The surface that the binder covers lies on a bacterial nucleotidyltransferase domain-containing protein, where one face of a helix near the N-terminus sits beside a strand and short tail at the C-terminus. The binder is a nanobody of 126 residues. All structures and effects described here are computed predictions, assessed at the interface, and none has been measured.

Target sequence: MVRRKIGLEKILAQFITETKKRIPVQKIILFGSYAKGTPKKWSDIDIAVISPKFADMDDLERIRLLLDCAHRIKCEPPVDIETFGYTPEEYENAGYFEFLGVIKKTGKVIYEN

Starting nanobody sequence: QVQLVESGGGLVQAGDSLRLSCAASGRTLSTGNVGWFRQALGKEREFVAVIHLRSGSTYYTDSVKGRFTISRDNAKNTVYLQMNSLKPEDTAVYYCARSNINIDPSYFEEEYVDYWGQGTQVTVSS

The two are predicted to dock like this:
């Protein structure tokens, strides 16, 4: 197992930069173990992207776009980024106990336009 | 949506001090990074200093460490660059820069910049 030498901050900045090239981004949120500061070996980097453009996309289209953004990140070794796309409306209307509601409460905002 | 206006530039002598101001308008800035770049005649634009607005953490290029101090005034939505012990090689157009990316200032890069000011000239004569 090769420990990752590139800092989390650079990985996140690269992902944000690639995503902004593709869609208008309102907000990006880091959540899960990396946001809590408790990542384990093999933990995914969990990221939620809030974009009005996702209103024009179904779930598969959102996944494909965000996976492509994640795959463009230049780092060694490659990182596992799990991505989730939501509209501003979905974000604002998220119930307190829903998955997105938990992201709202516990995540770290790493980009906000 | 955000406008950055620099002020405080001018002509000074070596050893003098100047304070540059970067006032933000359109939206109050409470997160992300604000910093300064400079471009001397015939040179590429280079990073000078940055402050992470939420934490107050700062980062400086080596040639200005100990001489320049970046700070912010939350009440005035303004970031300052205090430049002491100025040298002729500090002569440049100074640009305020804003990034919406909430990243540690030591990783800040020009490609992360979302908004630029128009620049203010600083000229240091010997």
């Amino acid at each position: 197992m090769v420990r990752r030498k590139i800092g989390l901050e650079k990985i996140l900045a690269q992902f944000i930069t690639e995503t902004k090239k593709r869609i208008p981004v309102q907000k990006i949120i880091l959540f899960g173990s990396y946001a809590k500061g408790t990542p384990k070996k093999w933990s995914d980097i969990d990221i939620a992207v809030i974009s009005p453009k996702f209103a024009d996309m179904d779930d598969l289209e959102r996944i494909r776009l965000l996976l492509d953004c994640a795959h463009r990140i230049k780092c060694e070794p490659p990182v596992d980024i799990e991505t989730f796309g939501y509209t501003p409306e979905e974000y604002e209307n998220a119930g307190y106990f829903e998955f997105l509601g938990v992201i709202k409460k516990t995540g770290k905002v790493i980009y906000e336009n | 949506q955000v406008q950055l206006v620099e002020s405080g530039g001018g002509l000074v002598q070596a050893g003098d001090s100047l304070r540059l101001s970067c006032a933000a308008s359109g939206r109050t800035l409470s997160t992300g990074n604000v910093g300064w770049f400079r471009q001397a005649l015939g040179k590429e634009r280079e990073f000078v200093a940055v402050i992470h607005l939420r934490s107050g953490s700062t980062y400086y290029t080596d040639s200005v460490k100990g001489r320049f101090t970046i700070s912010r005034d939350n009440a005035k939505n303004t970031v300052y660059l205090q430049m002491n012990s100025l040298k002729p090689e500090d002569t440049a157009v100074y640009y305020c820069a804003r990034s919406n990316i909430n990243i540690d200032p030591s990783y800040f890069e020009e490609e992360y910049v979302d908004y630029w000011g128009q620049g203010t000239q600083v000229t240091v004569s010997s």

Numbering is sequential along each chain and does not follow an antibody scheme. The starting design uses its CDR3 loop to meet target helix residues E9, K10, A13, I16 and K20, and the target's C-terminal stretch from V109 to N113. All substitutions are in the binder. Each variant is built on and compared with the baseline, the best design so far, which is initially the starting nanobody.

Combining Y to D at position 112 with Y to M at position 115 makes the modelled interaction much weaker. In the baseline, binder Y112 rests on target A13 and binder Y115 hydrogen-bonds to target N113. The variant cannot be placed reliably on the target. Putting a charge against a nonpolar helix residue and removing a hydroxyl could each be costly, but their effects are not separated.

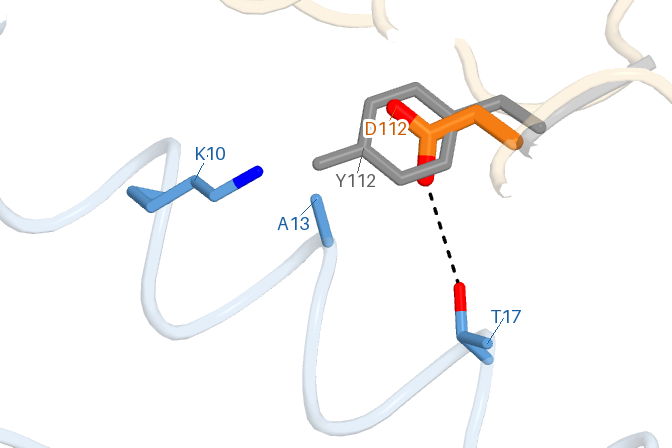
Y to D at position 112 is shown with target K10, A13 and T17; in the close-ups, old side chains are gray, new ones orange and target residues blue. The close-ups each come from a single predicted structure, whose polar contacts are dashed; some don't hold up in repeat predictions, and the text doesn't count them.

With N to D at position 100, the nanobody is predicted to bind worse. Binder N100 lies against target Y111 and E112 and hydrogen-bonds to target N113, whereas the variant has no dependable binding geometry. Aspartate keeps the shape of asparagine but cannot donate a side-chain hydrogen bond, and its charge probably sits poorly near target E112.

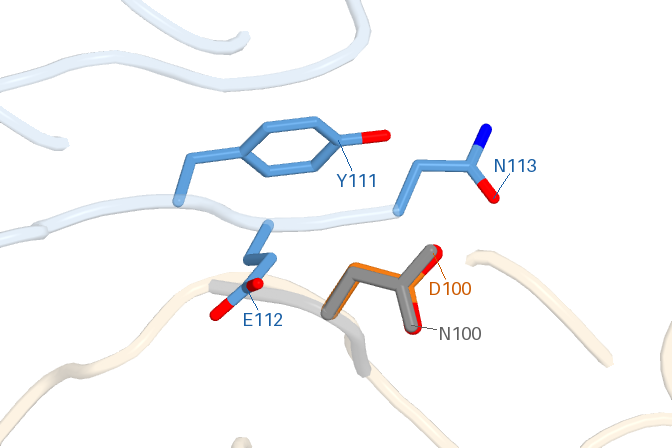
N to D at position 100 is shown with target Y111, E112 and N113.

N to Q at position 33, in CDR1, together with H to R at position 52, in CDR2, weakens the modelled interaction. Neither position touches the target consistently, before or after. The hydrogen bond from binder Y115 to target N113 disappears, which suggests an indirect effect on CDR3, although the contacts do not show how it arises.

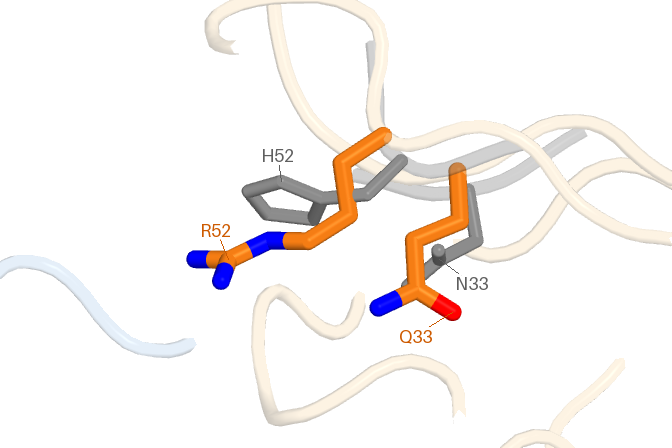
N to Q at position 33 and H to R at position 52 are shown, with no target residue near enough to draw.

A variant carrying I to M at position 103, D to Y at position 104 and Y to D at position 107 is predicted to bind far worse. All three original residues meet target E9, binder I103 and Y107 by packing and D104 through a backbone hydrogen bond. No reliable complex is obtained afterwards. An aspartate at 107 might be repelled by that glutamate, but any of the substitutions could be responsible.

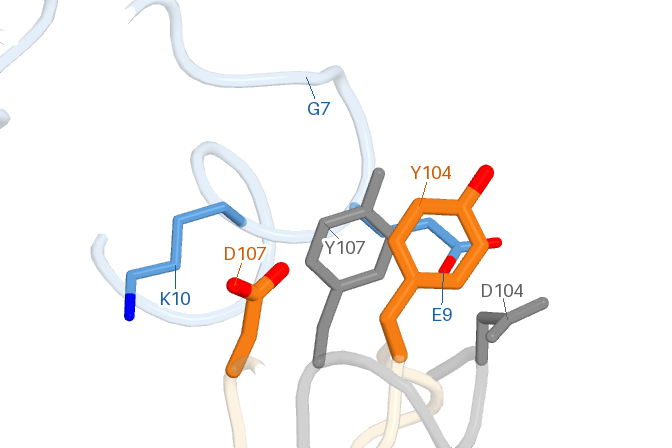
Y to D at position 107 and D to Y at position 104 are shown with target G7, E9 and K10.

When R to K at position 27, N to H at position 100 and Y to H at position 107 are combined, the modelled interaction gets much weaker. Binder R27, in CDR1, only grazes target E112 and N113, while N100 sits against the target's C-terminus and Y107 against target E9. The variant's placement is uncertain, so its contacts cannot be read. The bulkier ring may fit poorly at 100, though that substitution is not isolated here.

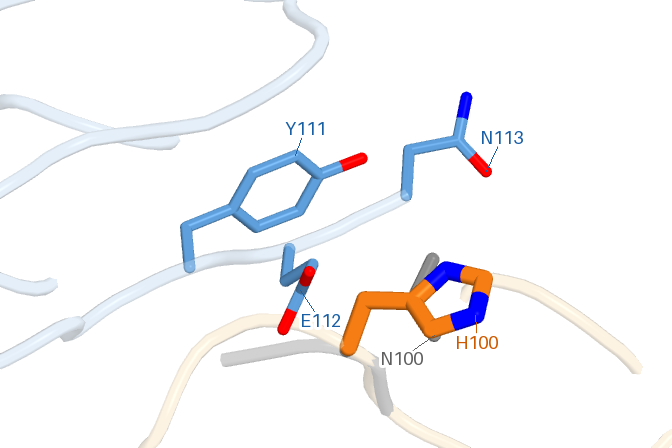
N to H at position 100 is shown with target Y111, E112 and N113, with the variant overlaid on the earlier design's pose.

V to M at position 34, paired with I to L at position 103, strengthens the modelled interaction. Position 34, in CDR1, stays out of regular contact. Binder I103 packs only on target E9, whereas L103 also reaches target L12 and I110. Leucine branches farther from the backbone, which plausibly lets it fill the nonpolar space between helix and strand, although M34 may contribute too. Both substitutions enter the baseline.

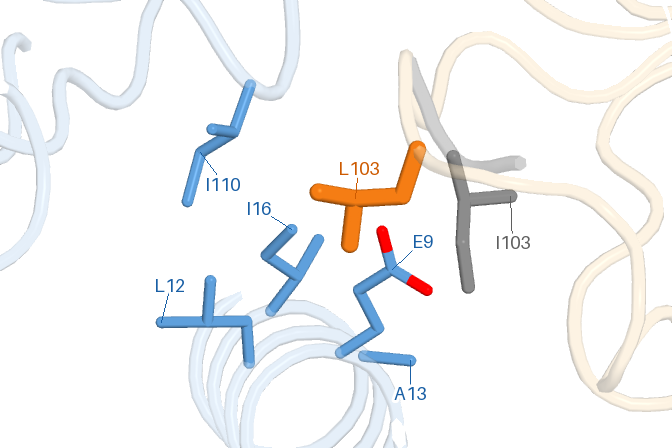
I to L at position 103 is shown with target E9, L12, A13, I16 and I110.

N to I at position 100 plus Y to I at position 112 gives a design predicted to bind far worse. In this baseline, binder N100 packs on target Y111 and E112, pairs backbone to backbone with E112 and hydrogen-bonds to N113, while binder Y112 covers target A13. The variant adopts no well-defined pose. Isoleucine has no side-chain hydrogen-bonding group, which may matter at 100, but the change at 112 confounds that reading.

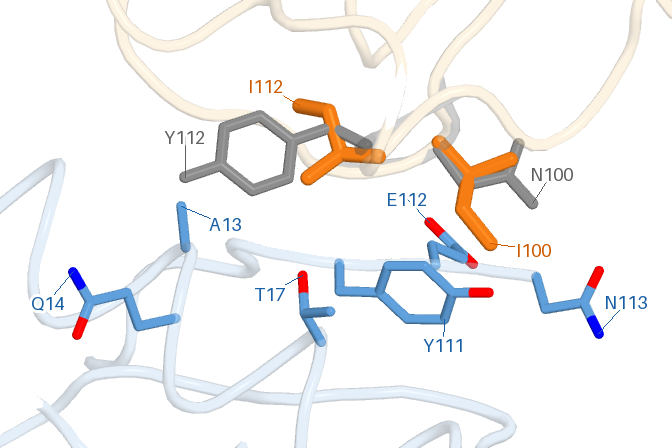
N to I at position 100 and Y to I at position 112 are shown with target A13, Q14, T17, Y111, E112 and N113, overlaid on the earlier design's pose.

With L to M at position 103 and E to T at position 111, the modelled interaction gets weaker. Binder M103 only brushes target E9 and A13, giving up the packing of leucine on target L12 and I110. Binder E111 has just a marginal contact with target T17, which threonine loses. The poorer fit of the unbranched methionine seems the likelier cause.

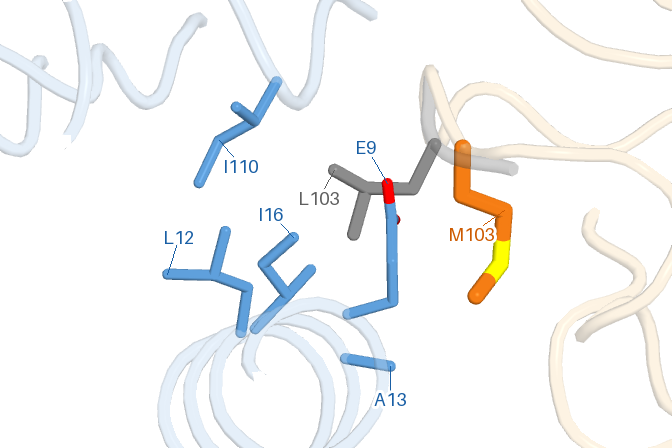
L to M at position 103 is shown with target E9, L12, A13, I16 and I110.

D to T at position 114 alone weakens the modelled interaction greatly. Binder D114 forms a salt bridge with target K20, whereas the neutral threonine scarcely reaches the lysine. Binder N100 also stops packing on target E112. The charge pair therefore appears to anchor this end of CDR3.

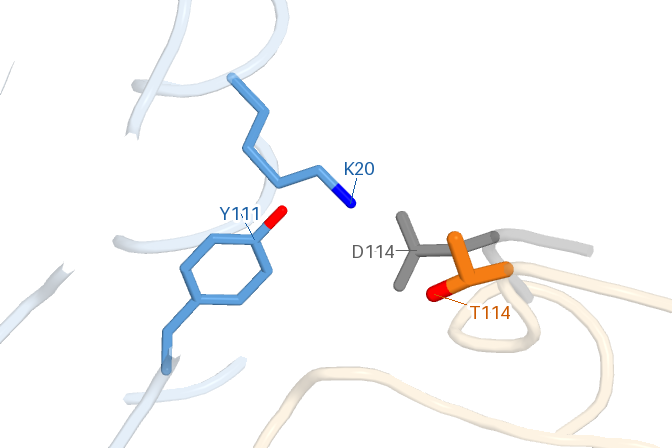
D to T at position 114 is shown with target K20 and Y111.

After I to L at position 101, the nanobody is predicted to bind worse. Binder I101 packs on target A13, I16 and Y111, but leucine retains only I16. New contacts elsewhere, from binder R27 and N100 to target N113 and from N100 to target Y111, do not compensate. The two side chains are isomers, so shape is the probable explanation, with branching close to the backbone suiting this site.

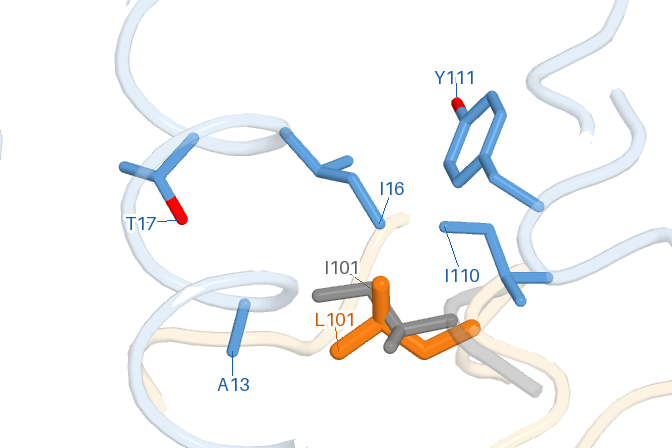
I to L at position 101 is shown with target A13, I16, T17, I110 and Y111.

Combining D to T at position 104, Y to D at position 112 and D to E at position 114 leaves the modelled interaction much weaker. Two of the changes look favorable locally. Binder T104 replaces a like-charge approach to target E9 with hydrogen bonding and packing, and binder E114 keeps the salt bridge to target K20 while adding contact with target Y111. Binder D112, however, makes only glancing contact with target A13 and T17. An acid in place of the ring is a plausible cause, consistent with the earlier variant containing D112, though neither isolates it.

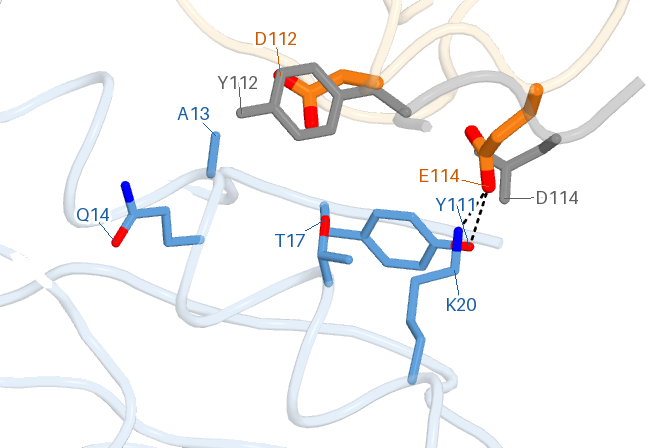
D to E at position 114 and Y to D at position 112 are shown with target A13, Q14, T17, K20 and Y111.

The variant with N to E at position 102 and L to F at position 103 is predicted to bind worse. Binder E102 keeps the backbone pairing with target I110, but loses the hydrogen bond of asparagine to the target V109 backbone and brings a negative charge near target E112. Binder F103 extends the packing of leucine to target A13 and I16. Binder R54 also gains a salt bridge to target E112, and N100 a hydrogen bond to target Y111. The cost of the glutamate may outweigh these gains, or the phenyl ring may crowd its site.

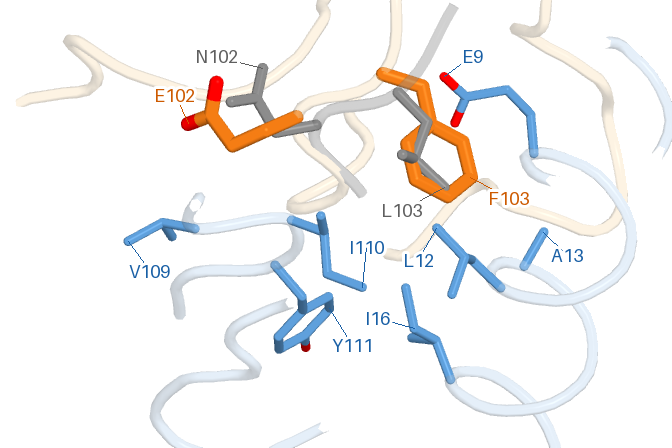
L to F at position 103 and N to E at position 102 are shown with target E9, L12, A13, I16, V109, I110 and Y111.

With R to E at position 54, the modelled interaction gets stronger. Neither residue at this CDR2 position makes a persistent contact with the target, so the contacts do not explain the effect of reversing the charge. E54 is carried into the baseline.

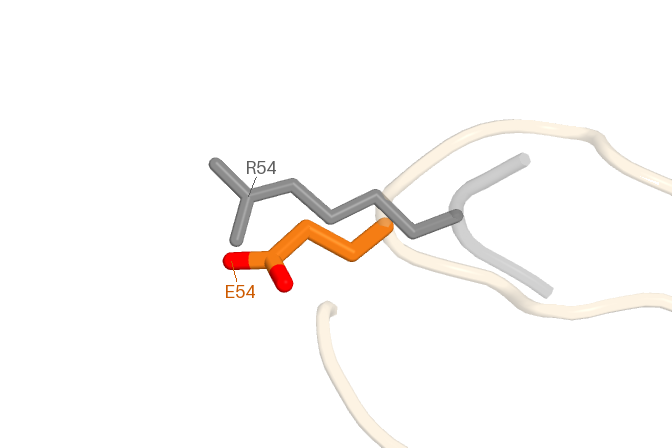
R to E at position 54 is shown, with no target residue near enough to draw.

D to F at position 114 yields a design predicted to bind far worse. Binder F114 packs on target K20 and Y111 but cannot form the salt bridge, and binder Y107 loses its packing on target E9 and K10. Taken with the threonine result, this suggests that nonpolar contact does not replace a negative charge opposite the lysine.

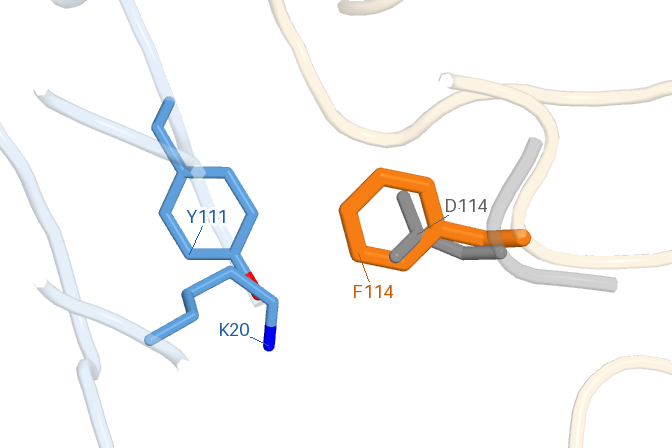
D to F at position 114 is shown with target K20 and Y111.

L to I at position 103, together with Y to F at position 112, makes the modelled interaction weaker. The restored isoleucine only skims target E9 and A13 and no longer reaches L12 or I110. Binder F112 rests on target A13 just as tyrosine does, and binder I101 gains packing on target Y111. The lost contacts are at 103, which supports the inference that leucine fits there better.

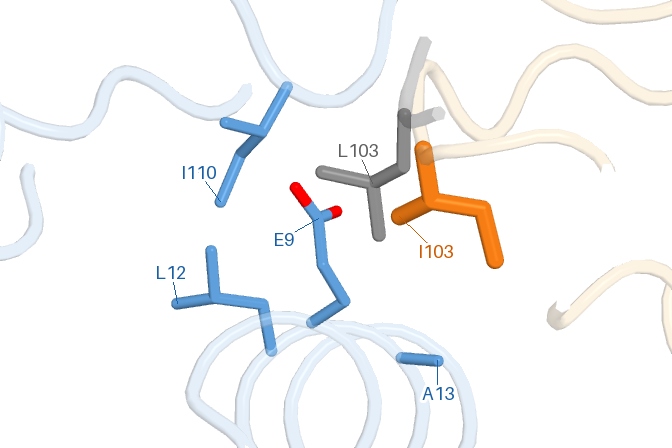
L to I at position 103 is shown with target E9, L12, A13 and I110.

A variant with N to L at position 33, H to R at position 52 and V to I at position 113 is predicted to bind better. None of these positions contacts the target consistently. Elsewhere, binder R98 gains a hydrogen bond to the backbone of target E112, and N100 gains a hydrogen bond to target Y111 and packing on N113, while binder Y107 stops packing on target K10. The substitutions may reposition CDR3 indirectly. R52 also occurs in an earlier variant predicted to bind worse, and none can be credited individually. All three join the baseline.

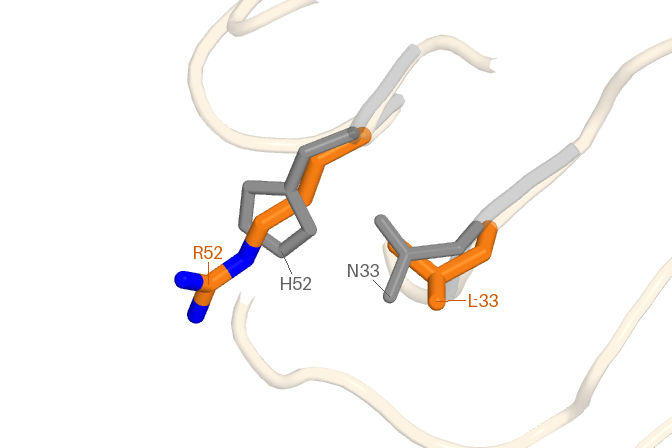
N to L at position 33 and H to R at position 52 are shown, with no target residue near enough to draw.

Y to F at position 107 and Y to N at position 112 leave the modelled interaction essentially unchanged. Binder F107 loses the hydrogen bonds of tyrosine to the backbone of target E9 and K10, but packs on E9, K10 and A13. Binder N112 leaves target A13 and just reaches target T17. Neither the hydroxyl at 107 nor the ring at 112 appears indispensable, although opposing effects could cancel. The baseline is retained.

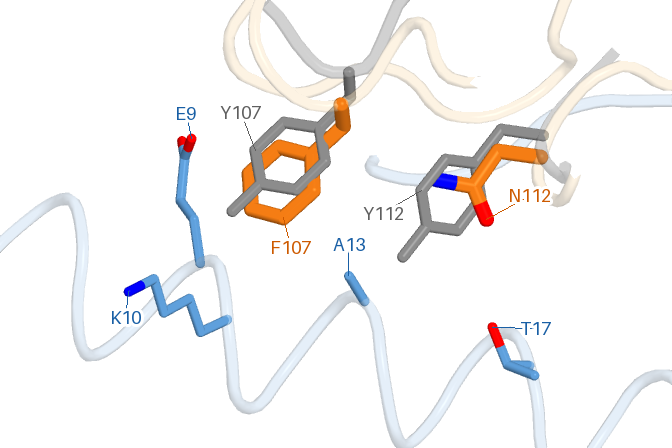
Y to F at position 107 and Y to N at position 112 are shown with target E9, K10, A13 and T17.

The best design overall differs from the start by L33, M34, R52, E54, L103 and I113. It is predicted to bind far better than the starting nanobody, and its interface is modelled with confidence.

Final nanobody sequence: QVQLVESGGGLVQAGDSLRLSCAASGRTLSTGLMGWFRQALGKEREFVAVIRLESGSTYYTDSVKGRFTISRDNAKNTVYLQMNSLKPEDTAVYYCARSNINLDPSYFEEEYIDYWGQGTQVTVSS

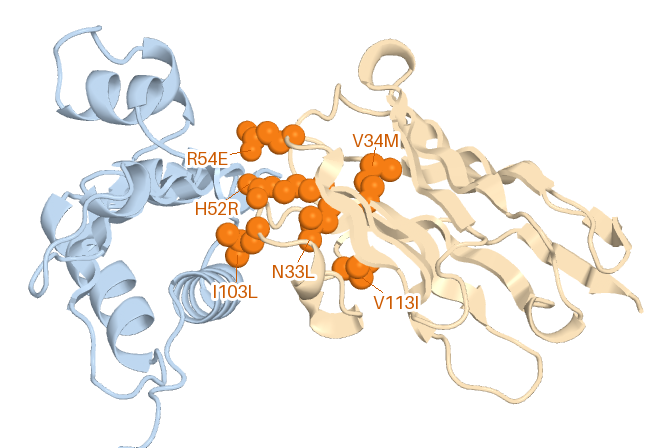
The final complex is shown with the target in pale blue, the binder in pale orange and side chains that differ from the start as orange spheres.

Against this target, the predictions favor a CDR3 that spans the helix and the C-terminal strand. On the strand side, they favor the neutral amides of binder N100 and N102, which hydrogen-bond along target V109 to N113, with binder R27, T31, R98 and Y115 adding hydrogen bonds to target E112 and N113 in the final model. In the nonpolar center, they favor isoleucine at binder 101, against target I16, and leucine at 103, against target L12 and I110. On the helix, they favor aspartate at binder 114, opposite target K20, and an aromatic ring at 107, over target E9 and A13.

The predictions argue against removing the charge at 114, placing an acid at 100 or exchanging the isomers at 101 and 103. Less certainly, because other substitutions accompany them, they disfavor methionine at 103 and acids at 102, 107 and 112. Binder positions outside direct contact, such as 54, can also improve predicted binding, for reasons the contacts leave open.